# Fitting a helical minibinder to a ferredoxin

The target is a ferredoxin from Pseudomonadota, a member of a family of small iron–sulfur electron carriers. Its binding site consists largely of loops, bordered by short stretches of helix and strand.

Target sequence: MSTLTIMPSGKTVEVEAGTNLLQAILDAGEKLISKCGGDAKCGACHLFLTGGRKGVSKMTPAENAKLDTLIGIGSKSRLACQMTLLGTEPVTVELLGALSG

The starting design is a 92-residue minibinder that meets the site with its first two helices.

Starting sequence: GPGGEEEEERAREILAMFEKSVRNARRAVEDYVRARRAGEGPDREELLEHLERSMKAMREDIAEARKNPRLLRELLRMFRDFLRFIRRNLAQ

Co-folded model of the target and the binder:
Amino acid sequence: MSTLTIMPSGKTVEVEAGTNLLQAILDAGEKLISKCGGDAKCGACHLFLTGGRKGVSKMTPAENAKLDTLIGIGSKSRLACQMTLLGTEPVTVELLGALSG
Amino acid sequence: GPGGEEEEERAREILAMFEKSVRNARRAVEDYVRARRAGEGPDREELLEHLERSMKAMREDIAEARKNPRLLRELLRMFRDFLRFIRRNLAQ
């Protein structure tokens, strides 16, 4: 089981290890847009990984390349559709909201 | 040692992502200015929303860099230059 905390709402859920983070967020009832069906093509599922870097899968080359094209990226940026919860430590993410356009 | 290598790797990641964020945000401003000069009526509020997100990410990176004086100095210099760029291009 992985403890996932979703900010800014503060919602905390227990999620089975191996679960896709985008799916876990949606199952928790939070809003996170994915235009491309989770293939890292559109960047709409961009969020900040604020805690528990070792509790999620490492960034893929496709994820990194897509992040390079986005506005508002930083060292905590990930694409939720490319993240798998590992169950190794608690994870905290911050939802950024949809950008206009 | 292994601990030192991990810290150096993280510092490089932070610097690389910060540089990308600045580059992408500057490009967005330049595109907006170009479109405005061309009379295209670009959406200023959309740009400001994007810049606010960019600055949030930059501030988070700066906060993480506070325990690494060399990295912190580099990030603060880039951030100050970025803010100066914003003032010159969007103060109108």
């Amino acid at each position: 089981m992985s403890t996932l905390t979703i900010m800014p709402s503060g919602k905390t859920v227990e999620v089975e290890a191996g679960t896709n983070l985008l799916q876990a967020i949606l199952d928790a009832g939070e809003k996170l847009i994915s235009k491309c069906g989770g293939d890292a093509k559109c960047g709409a599922c961009h969020l900040f990984l604020t805690g528990g870097r070792k509790g999620v899968s490492k960034m893929t080359p496709a994820e990194n390349a897509k992040l390079d094209t986005l506005i508002g990226i930083g060292s905590k940026s990930r694409l939720a559709c490319q993240m798998t919860l590992l169950g190794t430590e608690p994870v905290t993410v911050e939802l950024l909201g949809a950008l206009s356009g | 040692g292994p601990g030192g290598e991990e810290e150096e790797e993280r510092a490089r990641e932070i610097l690389a992502m910060f540089e990308k964020s600045v580059r992408n945000a500057r490009r967005a401003v330049e595109d907006y200015v170009r479109a405005r000069r061309a009379g295209e009526g670009p959406d200023r509020e959309e740009l400001l929303e994007h810049l606010e997100r960019s600055m949030k990410a930059m501030r988070e990176d700066i906060a993480e860099a506070r325990k690494n004086p060399r990295l912190l100095r580099e990030l603060l210099r880039m951030f100050r230059d970025f803010l100066r760029f914003i003032r010159r291009n969007l103060a109108q």

All structures here are computed, so every effect on binding is a prediction rather than a measurement. Each trial makes substitutions in the reference, the best design so far, and is compared with it. Substitutions always refer to the binder.

## 1. Positions 24 and 56

Is the variant with p.Asn24Leu and p.Lys56Arg an improvement on the reference?

Prediction: No, it is a step backward.

Binder Asn24, in helix 1, hydrogen-bonds to the backbone of target Asp68 and Leu70, which a leucine side chain cannot do. Binder Lys56, in helix 2, rests on target Phe48 and forms a salt bridge with target Glu94. The variant has no reliable pose, but arginine keeps the positive charge, so suspicion falls on the leucine.

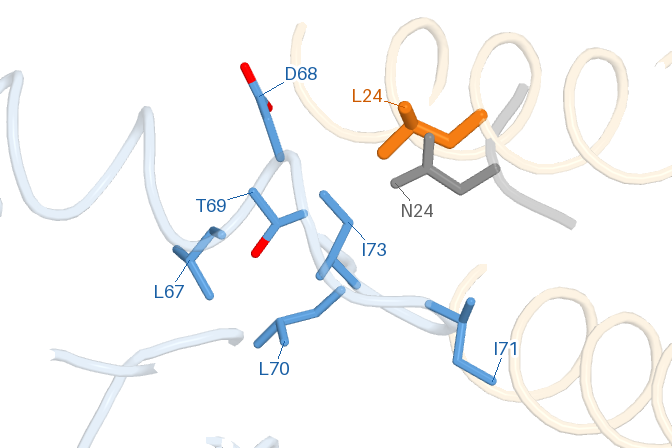
Binder p.Asn24Leu near target Asp68 and Leu70, with the old side chain gray, the new one orange and target residues blue. In every panel, a dashed line is a polar contact in that particular model; the description keeps to bonds found in a majority of the models.

## 2. Positions 60 and 61

Might p.Glu60Asp with p.Asp61Pro be expected to bind more poorly?

Prediction: Yes, far more poorly.

In helix 2, binder Glu60 only grazes target Lys76, whereas binder Asp61 lies against target Gly74 and hydrogen-bonds to target Ser75. Proline cannot make those side-chain bonds and tends to kink helices. It may be why no dependable complex emerges, though it is not tested alone.

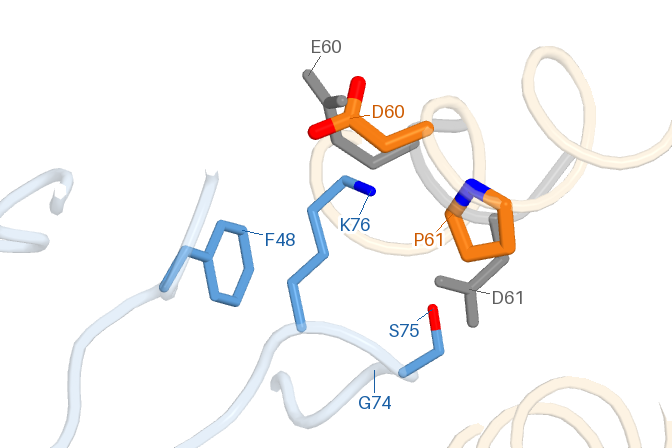
Binder p.Glu60Asp and p.Asp61Pro, laid onto the earlier design's pose, near target Gly74, Ser75 and Lys76.

## 3. Positions 14 and 64

Is binding impaired by p.Ile14Leu together with p.Glu64His?

Prediction: Yes, severely.

Binder Ile14 sits against target Ser75, and binder Glu64 forms salt bridges with target Arg53 and Lys76. Mostly neutral histidine is a poor partner for that positive patch, and leucine changes the packing shape. Either could explain why the variant cannot be placed reliably.

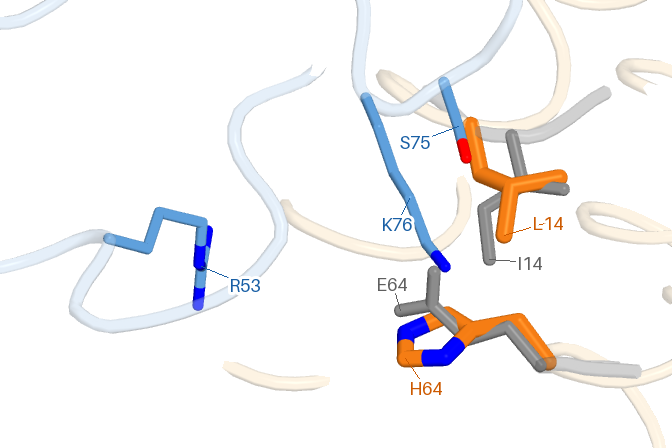
Binder p.Ile14Leu and p.Glu64His near target Arg53, Ser75 and Lys76.

## 4. Positions 44 and 60

Do p.Arg44Glu and p.Glu60Ser improve on the reference?

Prediction: Yes, they are an improvement.

Position 44, in helix 2, makes no lasting target contact with either side chain. Binder Ser60 hydrogen-bonds to target Lys76, which the longer glutamate hardly reaches, and binder Arg10 gains a bond to the backbone of target Ser75. A small polar residue may fit better here, although the charge reversal could also contribute. Both substitutions enter the reference.

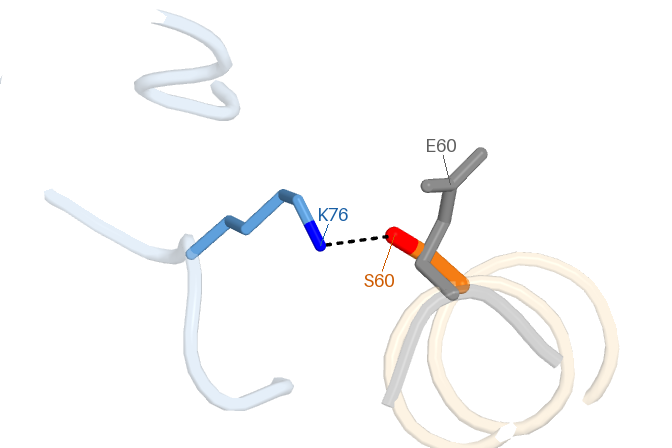
Binder p.Glu60Ser beside target Lys76.

## 5. Positions 14 and 20

Should we expect poorer binding from p.Ile14Met with p.Lys20Gly?

Prediction: Yes, much poorer.

Binder Lys20, in helix 1, touches target Ile73 and pairs with the charge of target Asp68. Glycine removes that side chain and can loosen a helix, while methionine replaces the branched isoleucine against target Ser75. No trustworthy pose results, and the two effects cannot be separated.

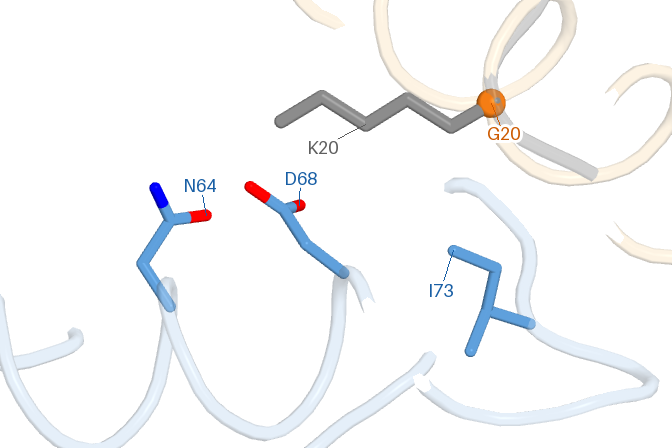
Binder p.Lys20Gly, laid onto the earlier design's pose, near target Asn64, Asp68 and Ile73.

## 6. Positions 24 and 49

Do p.Asn24Ser and p.Glu49Leu impair binding?

Prediction: Yes, greatly.

Serine may be too short to reproduce binder Asn24's bonds to the target backbone. Leucine cannot keep the hydrogen bonds from binder Glu49, in helix 2, to target Ser100. As in the other trial that replaces Asn24, the model finds no convincing pose.

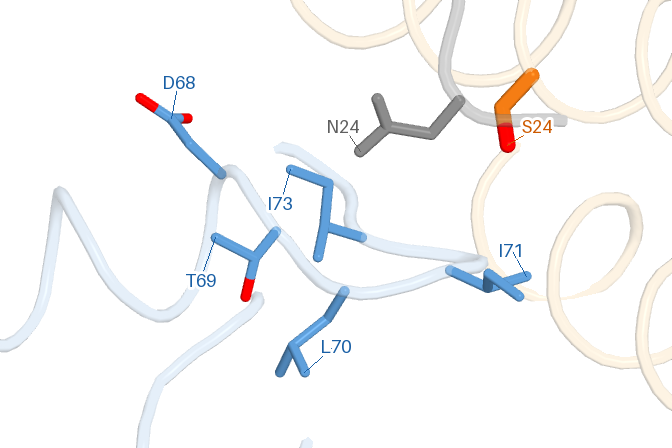
Binder p.Asn24Ser near target Asp68, Leu70 and Ile71.

## 7. Positions 46 and 49

Would p.Glu46Asp with p.Glu49Met be an improvement?

Prediction: No, it is a step backward.

Binder Asp46 hydrogen-bonds to target Ser100, where glutamate simply rests against it. Binder Met49 gives up its position's bonds to that serine and leans on target Leu99, while binder Asp61 loses touch with target Gly74. The new contacts apparently do not repay the losses.

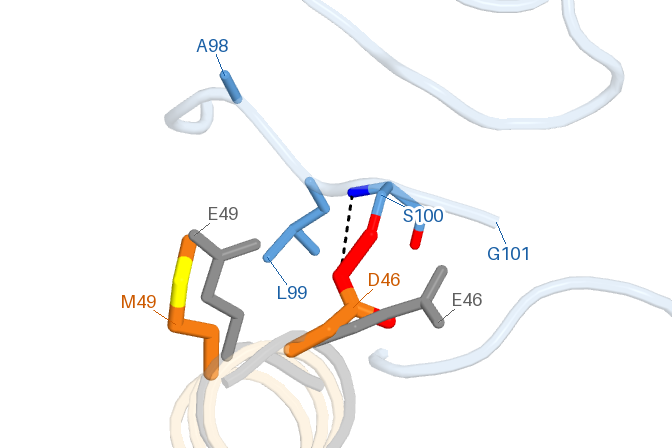
Binder p.Glu46Asp and p.Glu49Met near target Leu99 and Ser100.

## 8. Positions 10 and 25

Might p.Arg10Leu with p.Ala25Arg bind more poorly?

Prediction: Yes, by a wide margin.

Binder Arg10 lies near the like charges of target Arg53 and Lys76, but it also hydrogen-bonds to target Ser75. Leucine removes the bonds along with any repulsion. Binder Ala25 just brushes target Ile71, and arginine may crowd that spot. With no reliable pose, either remains a possible cause.

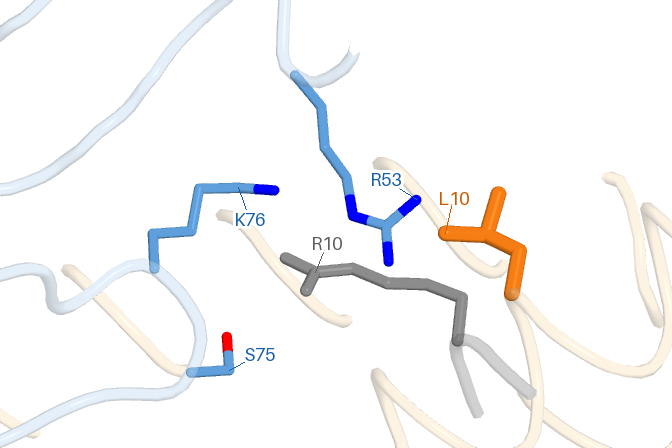
Binder p.Arg10Leu near target Arg53, Ser75 and Lys76.

## 9. Position 17

Is binding impaired by p.Met17Ser?

Prediction: Yes, severely.

Binder Met17, in helix 1, covers target Ile73, Gly74 and Ser75. This single substitution leaves no credible complex, which suggests that the target loop needs nonpolar bulk over it, something small, polar serine cannot supply.

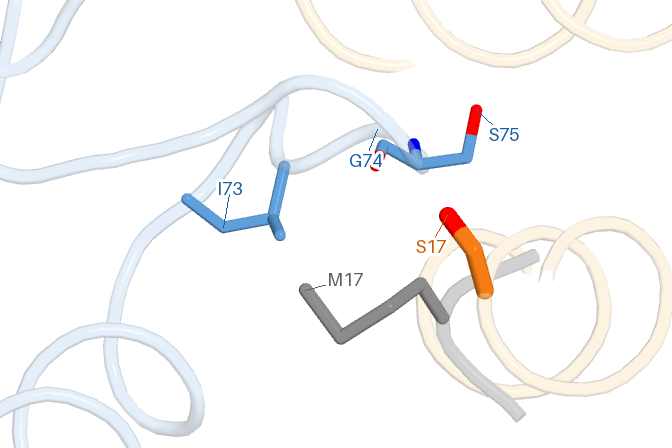
Binder p.Met17Ser near target Ile73, Gly74 and Ser75.

## 10. Positions 17 and 20

Is p.Met17Phe with p.Lys20Arg an advance on the reference?

Prediction: Yes, it is an improvement.

Binder Phe17 keeps methionine's contacts and also reaches target Met59 and Leu67. Binder Arg20 keeps the salt bridge to target Asp68 and adds hydrogen bonds to the side chain and backbone of target Asn64. Together these gains plausibly outweigh a bond lost between binder His50 and target Ser100. Both substitutions are carried forward.

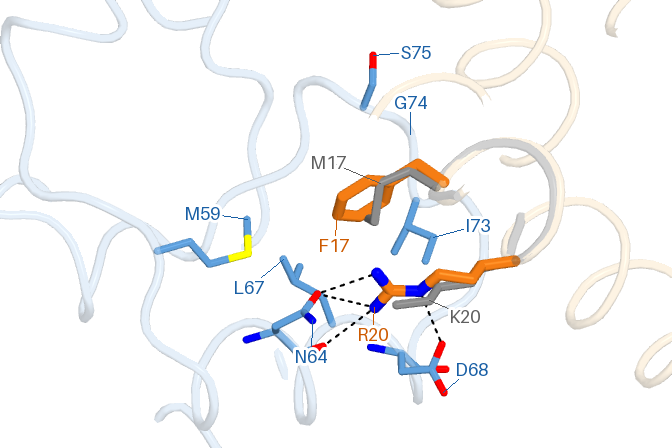
Binder p.Met17Phe and p.Lys20Arg near target Met59, Asn64, Leu67, Asp68 and Ile73.

## 11. Position 57

Would you expect p.Ala57Asp to bind more poorly?

Prediction: Yes, far more poorly.

Binder Ala57, in helix 2, nestles against target Ile73, with target Phe48 nearby. Aspartate probably forces a larger, charged group into a tight nonpolar space, and the variant has no dependable pose.

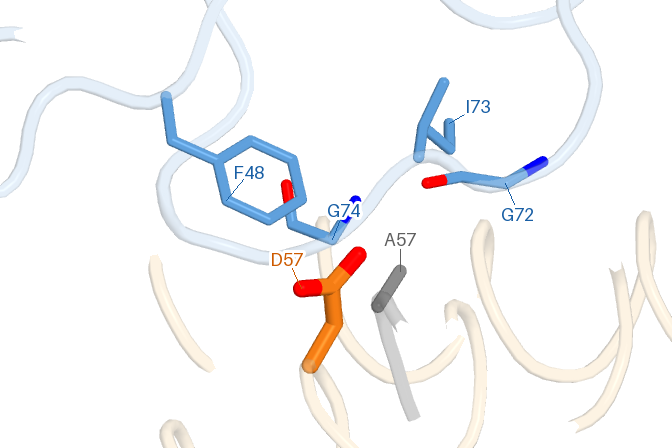
Binder p.Ala57Asp near target Phe48, Gly72 and Ile73.

## 12. Positions 49 and 56

Does p.Glu49Phe with p.Lys56Arg impair binding?

Prediction: No, binding is roughly preserved.

Binder Phe49 trades hydrogen bonds to target Ser100 for contact with target Leu99, which binder His50 and Arg53 cease to touch. Binder Arg56 retains the salt bridge to target Glu94. Gains and losses seem to cancel, and the reference stays. Arginine's apparent tolerance here strengthens the suspicion about Leu24 in trial 1.

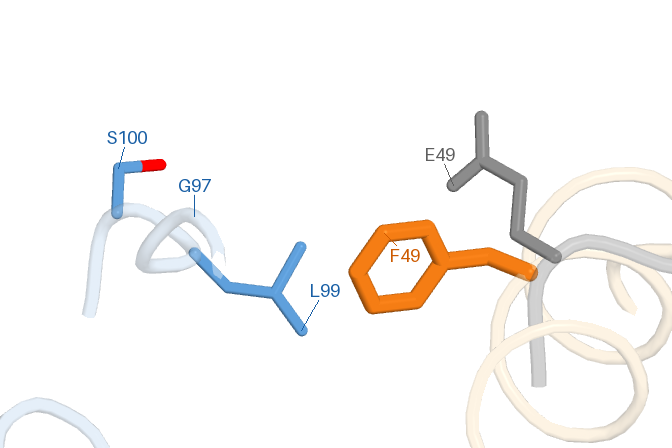
Binder p.Glu49Phe near target Gly97, Leu99 and Ser100.

## 13. Positions 17 and 77

Do p.Phe17Met and p.Arg77Ala make a better design?

Prediction: No, they are a step backward.

Returning to methionine gives up target Met59 and Leu67, and new contacts elsewhere seem not to compensate. Binder position 77, in helix 3, has no persistent target contact before or after. The lost ring is thus the likelier cause, though an indirect effect of alanine is possible.

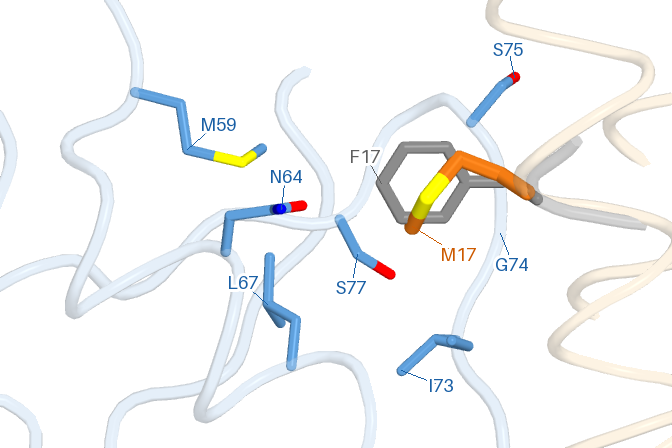
Binder p.Phe17Met near target Met59, Leu67 and Ile73.

## 14. Position 50

Might p.His50Ala bind the target more poorly?

Prediction: Yes, poorer binding is expected.

Binder His50, in helix 2, spans target Ile71 and Leu99, but alanine reaches only Ile71. Binder Glu49 also loses its bond to the backbone of target Ser100, and binder Arg53 its contact with target Gly72. The ring may help hold this region together.

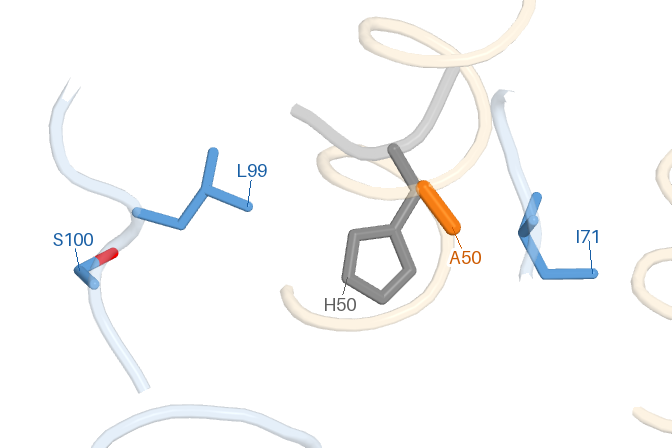
Binder p.His50Ala near target Ile71, Leu99 and Ser100.

## 15. Position 54

Is binding impaired by p.Ser54Arg?

Prediction: Yes, greatly.

Binder Ser54, in helix 2, only lightly touches target Ile71 and Gly72. Light contact need not mean spare room: arginine probably collides with the loop, and no reliable pose remains.

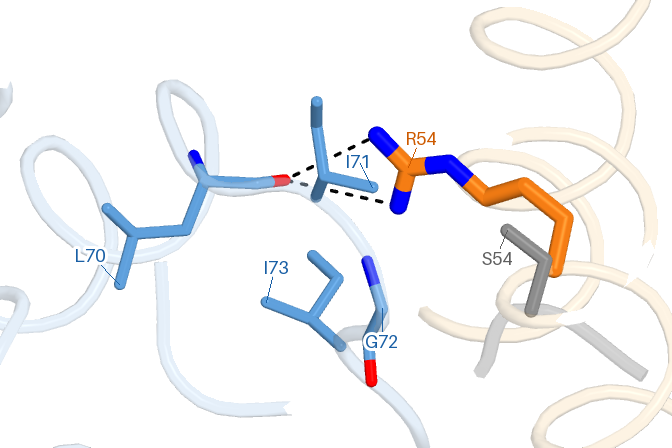
Binder p.Ser54Arg near target Ile71, Gly72 and Ile73.

## 16. Position 21

Is p.Ser21Gly an improvement on the reference?

Prediction: Yes, it is.

Binder Ser21, in helix 1, rests on target Ile73 and hydrogen-bonds to its backbone, while glycine scarcely touches it. Binder Arg10 and Arg20 also lose some packing. However, binder Glu6 gains a salt bridge to target Lys54, and binder Lys56 settles on target Phe48. The local contacts do not explain the gain; perhaps the binder seats itself differently. Glycine is kept.

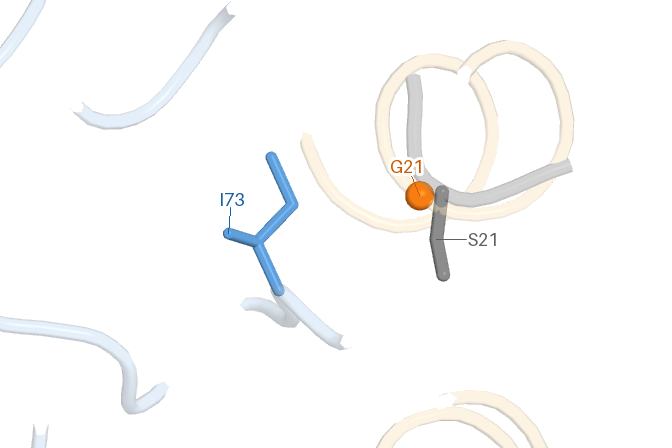
Binder p.Ser21Gly beside target Ile73.

## 17. Position 86

Should p.Ile86Val be expected to bind more poorly?

Prediction: No, binding should be similar.

Neither side chain at this helix 3 position makes lasting contact with the target. The distant salt bridge from binder Glu6 to target Lys54 disappears, suggesting that it matters little. The reference is unchanged.

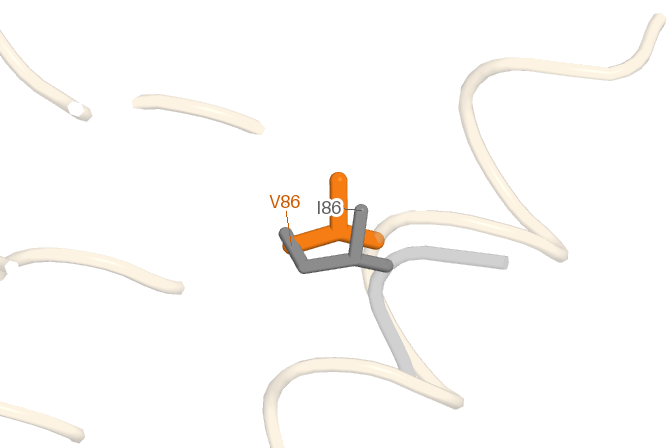
Binder p.Ile86Val, with no target residue close enough to draw.

## The resulting design

The best design comes from trial 16 and carries p.Met17Phe, p.Lys20Arg, p.Ser21Gly, p.Arg44Glu and p.Glu60Ser. It is predicted to bind far better than the start, with a confidently modelled interface.

Final sequence: GPGGEEEEERAREILAFFERGVRNARRAVEDYVRARRAGEGPDEEELLEHLERSMKAMRSDIAEARKNPRLLRELLRMFRDFLRFIRRNLAQ

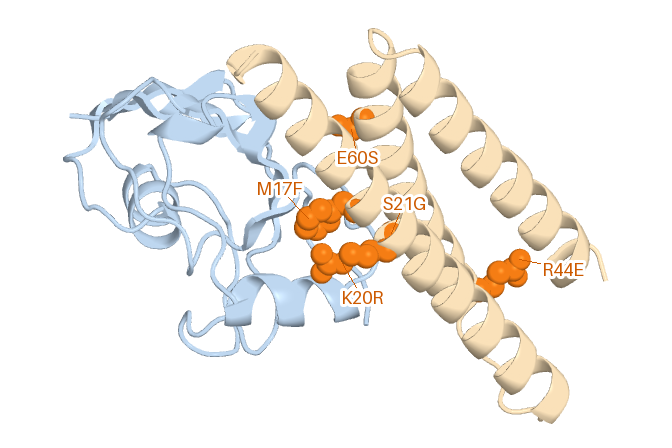
The final complex, with the target pale blue, the binder pale orange and side chains that differ from the start as orange spheres.

## What this target wants

The predictions favor a large nonpolar side chain at binder position 17, with phenylalanine covering target Met59, Leu67 and the Ile73–Ser75 loop. Around that loop they favor small binder residues: Gly21, Ser54 and Ala57. Binder His50 supplies useful bulk between target Ile71 and Leu99, beside binder Arg53, which bonds to the backbone of target Leu96 and Gly97.

The favored polar pattern rests on paired substitutions and is less certain. It places binder Arg20 at target Asn64 and Asp68, binder Asn24 at the backbone of target Asp68 and Leu70, and binder Arg10 and Asp61 at target Ser75. Binder Ser60 and Glu64 face target Lys76, and a positive side chain at binder position 56 meets target Glu94.

The predictions most clearly disfavor a small polar residue at binder position 17, alanine at 50, arginine at 54 and aspartate at 57. They also counsel caution over proline in helix 2, replacing binder Ile14, and giving up hydrogen bonds to the target backbone without a gain elsewhere.